Side-chain swaps in a nanobody directed at the toxin RelE

The target was the bacterial addiction module toxin RelE.

Target sequence: MKRVWGIQESDFFEKKFSRFRKKNKGIDQLLLDNLDTYFNTLKSGSLPINIKAGFIHSEPNGIKAIDQKGRKGEGMGTPKEARLYIFPDTETFILHLITVGDKNSQTPDIKDCISFVTDLQKNKGV

Starting nanobody sequence: QVQLQESGGGLVQAGGSLRLSCAASGTNFSLRALGWYRQAPGKERELVAGISIAGRTKYADSVKGRFTISRDNAKNTVYLQMNSLKPEDTAVYYCAVSLGGGWRSASDYDYWGQGTQVTVSS

This is the structural model for those sequences.
Amino acid sequence: MKRVWGIQESDFFEKKFSRFRKKNKGIDQLLLDNLDTYFNTLKSGSLPINIKAGFIHSEPNGIKAIDQKGRKGEGMGTPKEARLYIFPDTETFILHLITVGDKNSQTPDIKDCISFVTDLQKNKGV
Amino acid sequence: QVQLQESGGGLVQAGGSLRLSCAASGTNFSLRALGWYRQAPGKERELVAGISIAGRTKYADSVKGRFTISRDNAKNTVYLQMNSLKPEDTAVYYCAVSLGGGWRSASDYDYWGQGTQVTVSS
Repeated sequence: MKRVWGIQESDFFEKKFSRFRKKNKGIDQLLLDNLDTYFNTLKSGSLPINIKAGFIHSEPNGIKAIDQKGRKGEGMGTPKEARLYIFPDTETFILHLITVGDKNSQTPDIKDCISFVTDLQKNKGV
Repeated sequence: QVQLQESGGGLVQAGGSLRLSCAASGTNFSLRALGWYRQAPGKERELVAGISIAGRTKYADSVKGRFTISRDNAKNTVYLQMNSLKPEDTAVYYCAVSLGGGWRSASDYDYWGQGTQVTVSS
């Protein structure tokens, strides 16, 4: 049976994304467009370690951050350093959407992502 | 180009059921938020049900417990199961997709279908 990648949100992703969208309308779409490119590449059979693009940042524990680079369509001003944090779990074929933030929140966002992935791995008995 | 096509509308007696379908081309529903809205003559378009990127759902109070939104990402299709229909449910029903992932208001949705008529007779 051929495995197919699925997608899941963390328990707090919707609330975080909703708050992010209020202040960053338009950027939210750019992040999701880049995520779609990433997800399609992942579904085509590429290993996460081999997926490279300017909008992808590697973080600890296999976490990736998707930004808005390579997209045009912001309404006004200088683009913010927005990051959508994900974890492509190759053991379960689930792409986890963890959280979203900007330059000012990167340190706590990354800490939250590490905690999420660590908890996920404990629950699998790794 | 994104195109959305609703189907499954029609005439039904009060207490009956209908299942609406909306098929999409030009976009991948698996990474998008989706919604069903309705509009009765002379009224504003109102939310019926929404479904987030990962499947979290939201319903108008008037339809909770009677309507169920679902989707089949392999078929690029969103559904609305409507049970215990009332004459007040009579409207044109529209499906919509949000490319930006917002799903709380009509302004979050970027593309809309042509609509399908649902008529509930007493």

All structures were computed rather than measured, so every effect on binding is a prediction.

1. The starting design served as the first reference. In its CDR3, D108Y replaced an aspartate that formed a salt bridge with target Arg21. The swap was predicted to hurt binding and was dropped. No reliable pose emerged, but losing the charge that paired with Arg21 was a plausible cause.

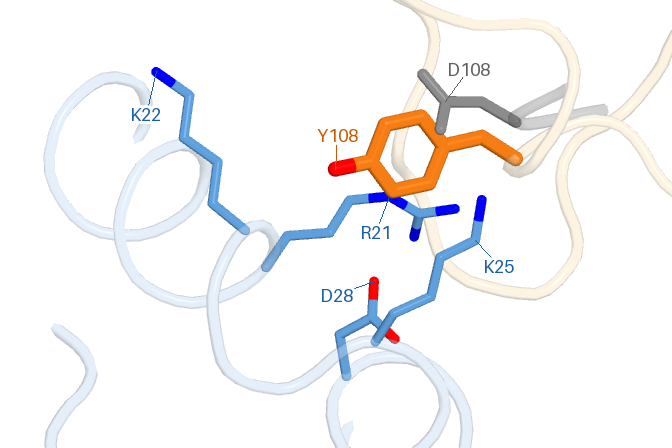
D108Y laid onto the reference pose, with the old side chain in gray, the new one in orange, and target Arg21, Lys22, Lys25 and Asp28 in blue. Only one of the repeated predictions is pictured each time, with dashes for its possible hydrogen bonds; the text counts only contacts that most of the models share.

2. S30A/L31A altered CDR1, where Ser30 grazed target Ile7 and Lys43, and Leu31 rested against target Ile7, Leu35, Asp36 and Phe39. This candidate was expected to bind worse than the reference and was discarded. Its placement was uncertain. Ala31 may have underfilled the largely hydrophobic patch, although the swaps were not tested separately.

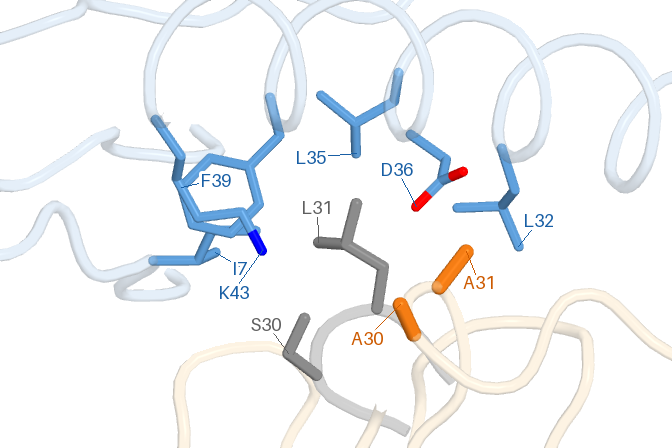
S30A/L31A beside target Ile7, Leu35, Asp36, Phe39 and Lys43.

3. G100T added a branched side chain to a CDR3 glycine lying loosely against target Phe17, Arg21, Asp28, Gln29 and Leu32. The complex was predicted to form less readily, so Gly100 stayed. Without a dependable pose, crowding or a restricted loop backbone remained only possible explanations.

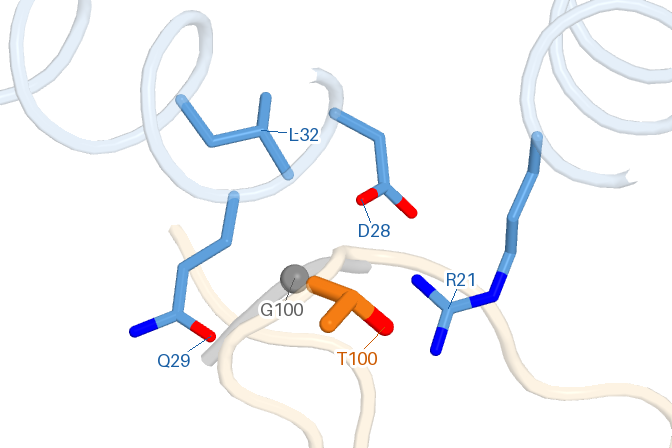
G100T overlaid on the reference pose near target Arg21, Asp28, Gln29 and Leu32.

4. G102Q changed another CDR3 glycine, which only brushed target Arg21. The swap hurt computed binding and was not kept. The new contacts could not be established, but the loop may have needed the backbone freedom of glycine.

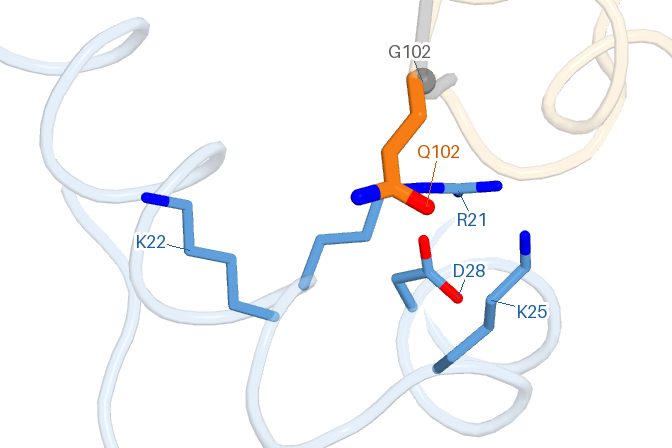
G102Q overlaid on the reference pose near target Arg21, Lys22, Lys25 and Asp28.

5. L31F/A54G enlarged the leucine on target Ile7, Leu35, Asp36 and Phe39 and trimmed a CDR2 alanine lying against target Gln8 and Glu9. The candidate was predicted to bind better and became the reference. Phe31 kept the leucine's partners and also reached target Leu95, while the Gly54 backbone hydrogen-bonded to Glu9. Fuller packing, a closer approach to the target strand, or both could have explained the gain.

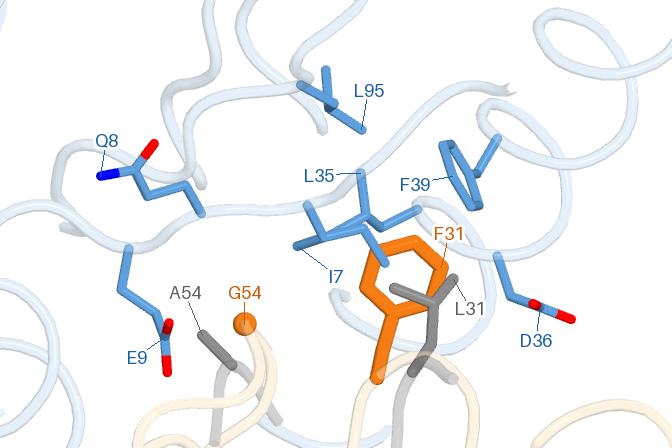
L31F/A54G with target Ile7, Gln8, Glu9, Leu35, Phe39 and Leu95.

6. F31S/I53S put serines in place of Phe31, on the patch around target Phe39, and Ile53, which touched target Glu9 and made a backbone hydrogen bond to it. The complex was expected to form far less readily, and the reference stood. No trustworthy pose was obtained. Small polar side chains probably offered too little nonpolar surface to bury.

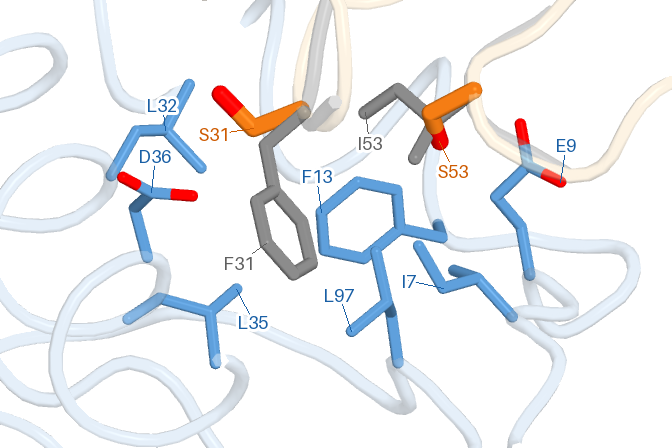
F31S/I53S laid onto the reference pose among target Ile7, Glu9, Phe13, Leu32, Leu35 and Leu97.

7. I53F/W103R replaced the isoleucine at target Glu9 and a CDR3 tryptophan that both lay against and hydrogen-bonded to target Glu14. The pair hurt predicted binding and was set aside. The candidate could not be placed with confidence. Arginine can pair with glutamate, but losing the indole ring or adding bulk at binder position 53 may have outweighed any such benefit.

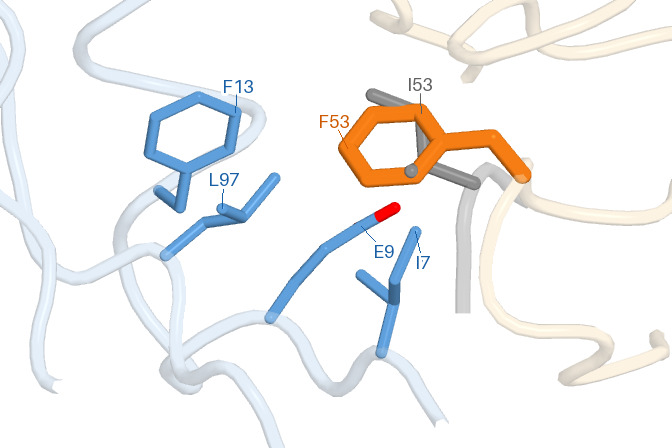
I53F with target Ile7, Glu9, Phe13 and Leu97.

8. F31H exchanged the ring contacting target Ile7, Leu35, Asp36, Phe39 and Leu95 for an imidazole. This candidate was predicted to bind far worse and was dropped. Its pose was unresolved, but a polar ring probably suited the mostly hydrophobic surface poorly.

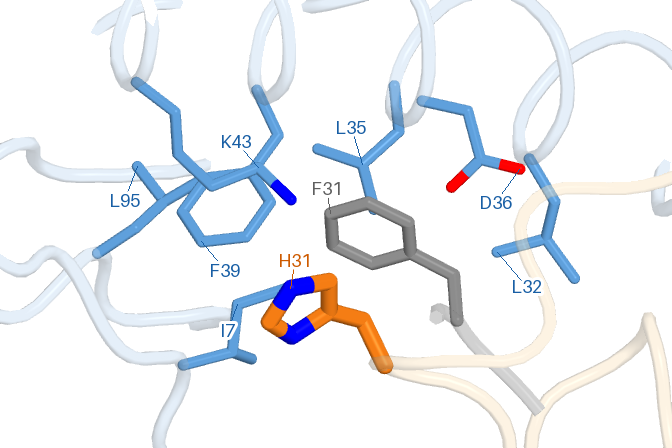
F31H with target Ile7, Leu35, Asp36, Phe39 and Leu95.

9. F31I replaced the same ring, on the same target patch, with a β-branched aliphatic side chain. The complex was predicted to form more readily, making this the reference. Ile31 touched target Ile7, Asp36 and Phe39. Elsewhere, binder Asn28 gained a hydrogen bond to target Asn40 and binder Ile53 met target Leu32, while binder Asp110 lost a salt bridge to target Arg21. The smaller side chain may have let neighboring residues settle more favorably.

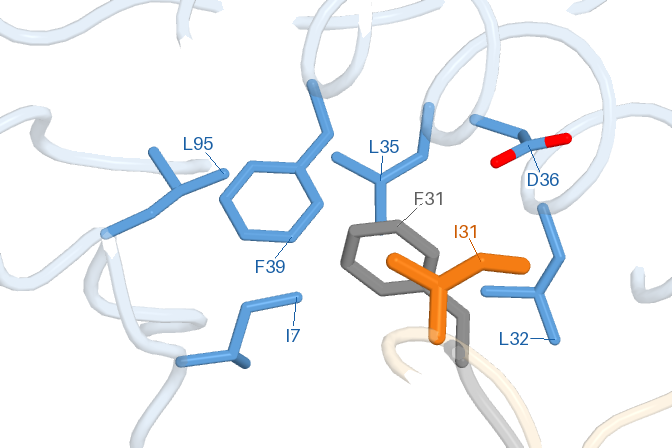
F31I with target Ile7, Leu32, Leu35, Asp36 and Phe39.

10. G54Y/L99F introduced rings at Gly54, whose backbone bonded to target Glu9, and at CDR3 Leu99, which leaned on target Gln29. The swaps greatly hurt computed binding and were discarded. No reliable pose was found. Tyrosine may have obstructed the approach to the target strand, though Phe99 could also have contributed.

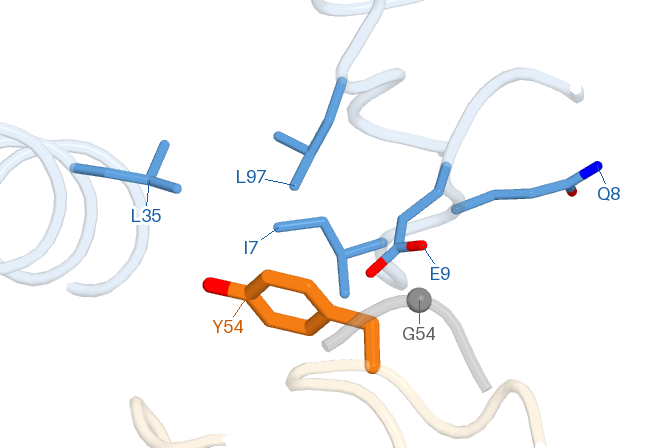
G54Y with target Ile7, Gln8, Glu9, Leu35 and Leu97.

11. I31V shortened the side chain touching target Ile7, Asp36 and Phe39. The candidate was expected to bind better and became the reference. Val31 contacted target Leu35, Asp36 and Phe39, binder Asn28 settled against Asp36, and binder Ser30 hydrogen-bonded to target Lys43. A compact hydrophobic residue apparently allowed more of CDR1 to reach the target helix.

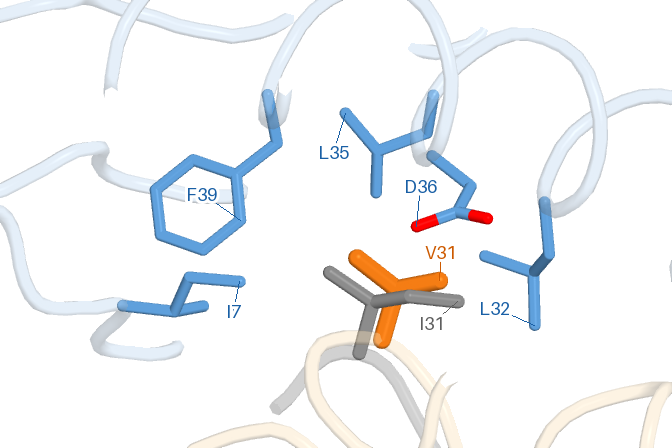
I31V with target Ile7, Leu35, Asp36 and Phe39.

12. I53F, now alone, enlarged a residue nestled against target Ile7, Leu32 and Leu97. The complex was predicted to form far less readily, so Ile53 stayed. Phe53 contacted target Phe13, Phe17, Leu32 and Leu97, and binder Gly100 and Asp108 gained polar links to target Arg21. However, binder Arg56 lost its hydrogen bond to the backbone of target Glu9. The ring may have displaced CDR2, but the contacts did not explain so large a loss.

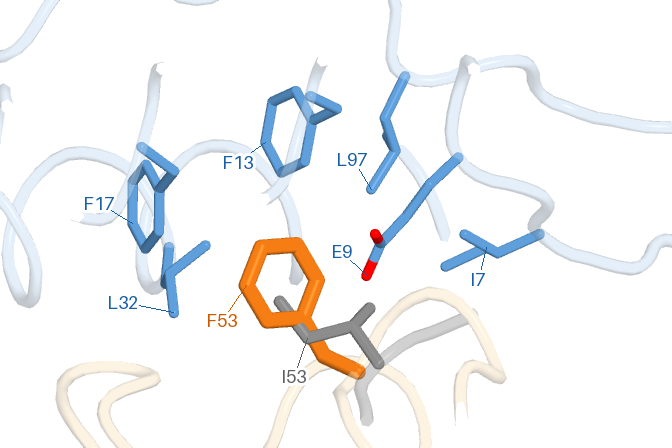
I53F among target Ile7, Phe13, Phe17, Leu32 and Leu97.

13. S30D/S52H changed Ser30, which touched target Phe39 and hydrogen-bonded to target Lys43, and CDR2 Ser52, which hydrogen-bonded to target Glu9. The pair helped predicted binding and entered the reference. Asp30 stayed against Phe39 and formed a salt bridge with Lys43, despite the nearby negative charge of target Asp36. His52 kept the hydrogen bond and lay against target Glu9, Phe13 and Glu14. Binder Ile53 traded target Ile7 for Phe17, and the backbones of binder Ile53 and Gly100 bonded to target Glu9 and Arg21, respectively. Binder Arg56 lost its links to target Asp11 and the Glu9 backbone. The new charge pair, the broader CDR2 packing, or both probably outweighed these losses.

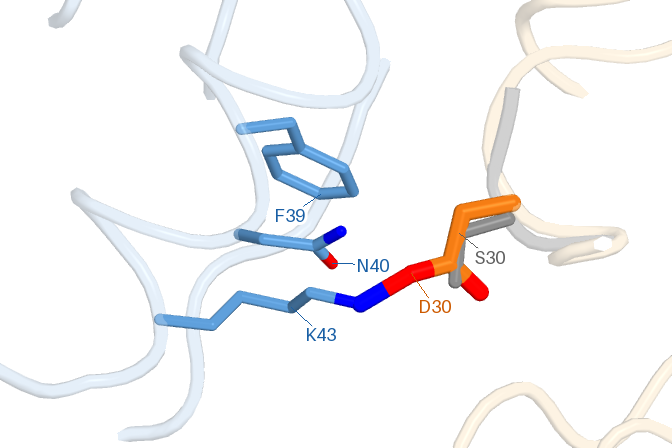
S30D with target Phe39, Asn40 and Lys43.

14. L99I/D108N reshaped the leucine on target Gln29 and neutralized the aspartate paired with target Arg21. The candidate was predicted to bind far worse and was dropped. Ile99 still met Gln29, but Asn108 only grazed Arg21, and CDR2 lost contacts with target Phe13 and Phe17 and a backbone bond to target Glu9. The missing salt bridge was a likely contributor, consistent with D108Y, although an effect of Ile99 could not be excluded.

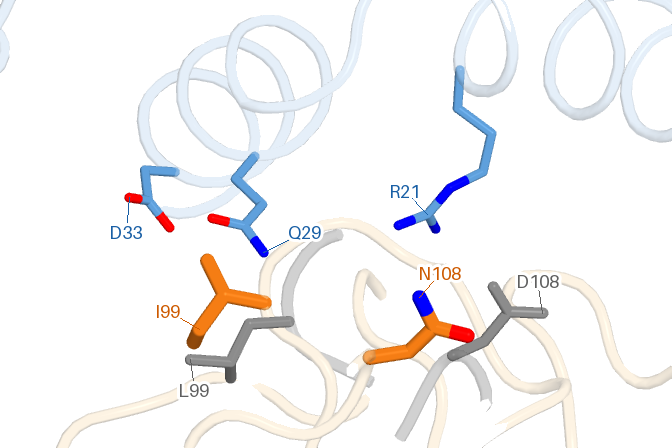
L99I/D108N with target Arg21, Gln29 and Asp33.

15. L99W/G101L enlarged the leucine on target Gln29 and a CDR3 glycine that skimmed target Phe17, Arg21 and Leu32. The complex was expected to form less readily, and the reference was retained. Trp99 kept Gln29 and hydrogen-bonded to target Asp33, while Leu101 pressed against Phe17 and Leu32. Binder Ile53 gained packing against target Ile7 and Glu9 but lost its backbone bond to Glu9. Binder Arg32 and His52 parted from target Leu32 and Phe13, respectively. The added bulk seemingly made new contacts at the expense of existing ones.

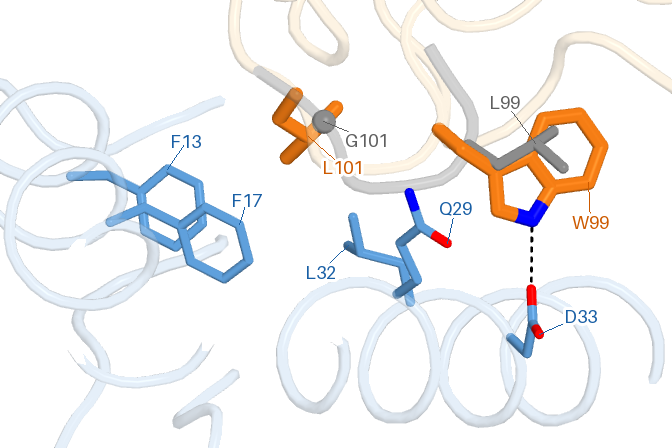
L99W/G101L with target Phe13, Phe17, Gln29, Leu32 and Asp33.

16. G55S/G102N replaced glycines in marginal contact with target Glu9 and Arg21, respectively. The swaps hurt modeled binding and were not kept. Ser55 only brushed target Ile7, Gln8 and Glu9, while Asn102 lay against Arg21. Binder Asp108 lost its salt bridge to that arginine, and binder Arg104 lost its packing against target Ser18. Asn102 may have disturbed the charge pair, though its effect was not isolated.

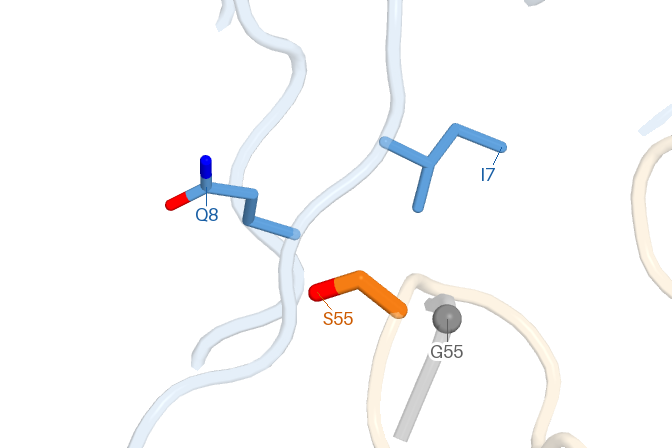
G55S beside target Ile7 and Gln8.

17. G54A restored the starting alanine where the glycine backbone bonded to target Glu9. This candidate was predicted to bind far worse, so Gly54 stayed. Its pose was uncertain, but the result suggested that the reference either had no room for a methyl group here or needed a backbone shape favored by glycine.

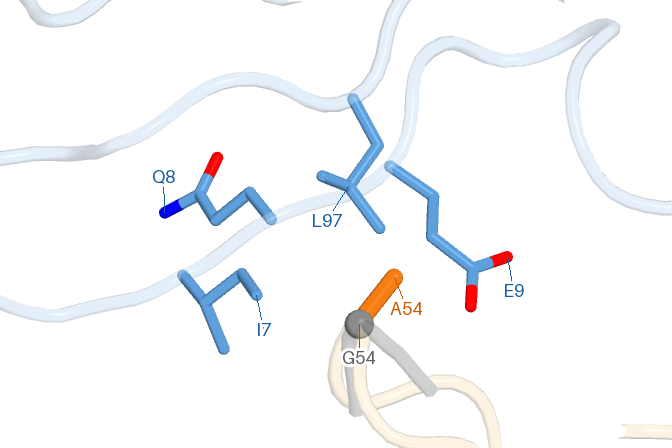
G54A laid onto the reference pose near target Ile7, Gln8, Glu9 and Leu97.

18. V31I/G102A enlarged the valine on target Leu35, Asp36 and Phe39 and the glycine grazing target Arg21. The complex was predicted to form far less readily, leaving the reference unchanged. Ile31 touched target Ile7 instead of Leu35, and Ala102 rested on Arg21. Binder Ile53 lost target Phe17, and binder Gly100 lost its backbone bond to Arg21. Both swaps may have contributed, since valine had already outperformed isoleucine and every candidate replacing Gly102 had fared worse.

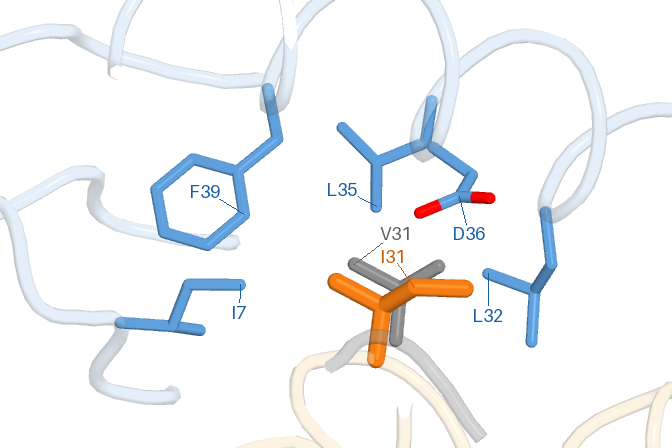
V31I with target Ile7, Leu32, Leu35, Asp36 and Phe39.

The best design was candidate 13, which carried S30D/L31V/S52H/A54G relative to the start. It was predicted to bind far better than the starting nanobody, and its interface was modeled with confidence.

Final sequence: QVQLQESGGGLVQAGGSLRLSCAASGTNFDVRALGWYRQAPGKERELVAGIHIGGRTKYADSVKGRFTISRDNAKNTVYLQMNSLKPEDTAVYYCAVSLGGGWRSASDYDYWGQGTQVTVSS

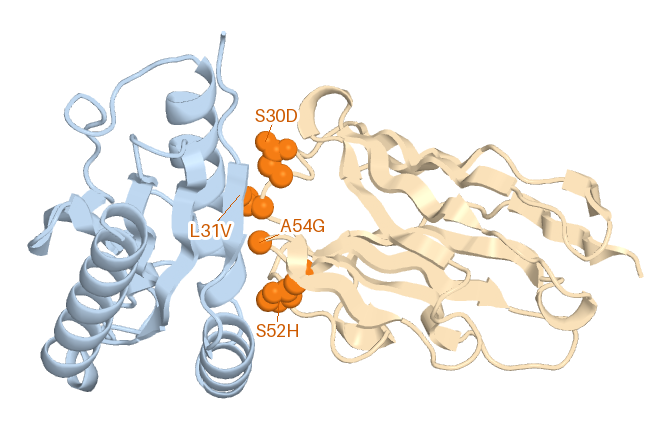
The final complex, with RelE in pale blue, the nanobody in pale orange and the side chains differing from the start as orange spheres.

In CDR1, the predictions favored a compact hydrophobic residue at position 31, against target Leu35, Asp36 and Phe39, with valine ahead of isoleucine and isoleucine ahead of phenylalanine. Polar contacts surrounded it: binder Asp30 paired with target Lys43, binder Arg32 with target Asp33, and binder Asn28 with target Asp36 and Asn40.

In CDR2, they favored Ile53 against target Phe13, Phe17, Leu32 and Leu97, and glycine at 54, with both backbones bonded to target Glu9. Binder His52 and Arg56 also engaged Glu9, although His52 and Asp30 were only assessed together. In CDR3, they favored a negative charge at 108 opposite target Arg21 and glycines at 100 to 102. Binder Leu99 covered target Gln29, and binder Trp103 and Arg104 held target Glu14.

The predictions disfavored polar residues at binder position 31, phenylalanine at 53, a side chain at 54, loss of the charge at 108 and added bulk in the CDR3 glycine stretch. Larger side chains often made new contacts without improving predicted binding, so a swap was best judged together with its effect on the neighboring loops.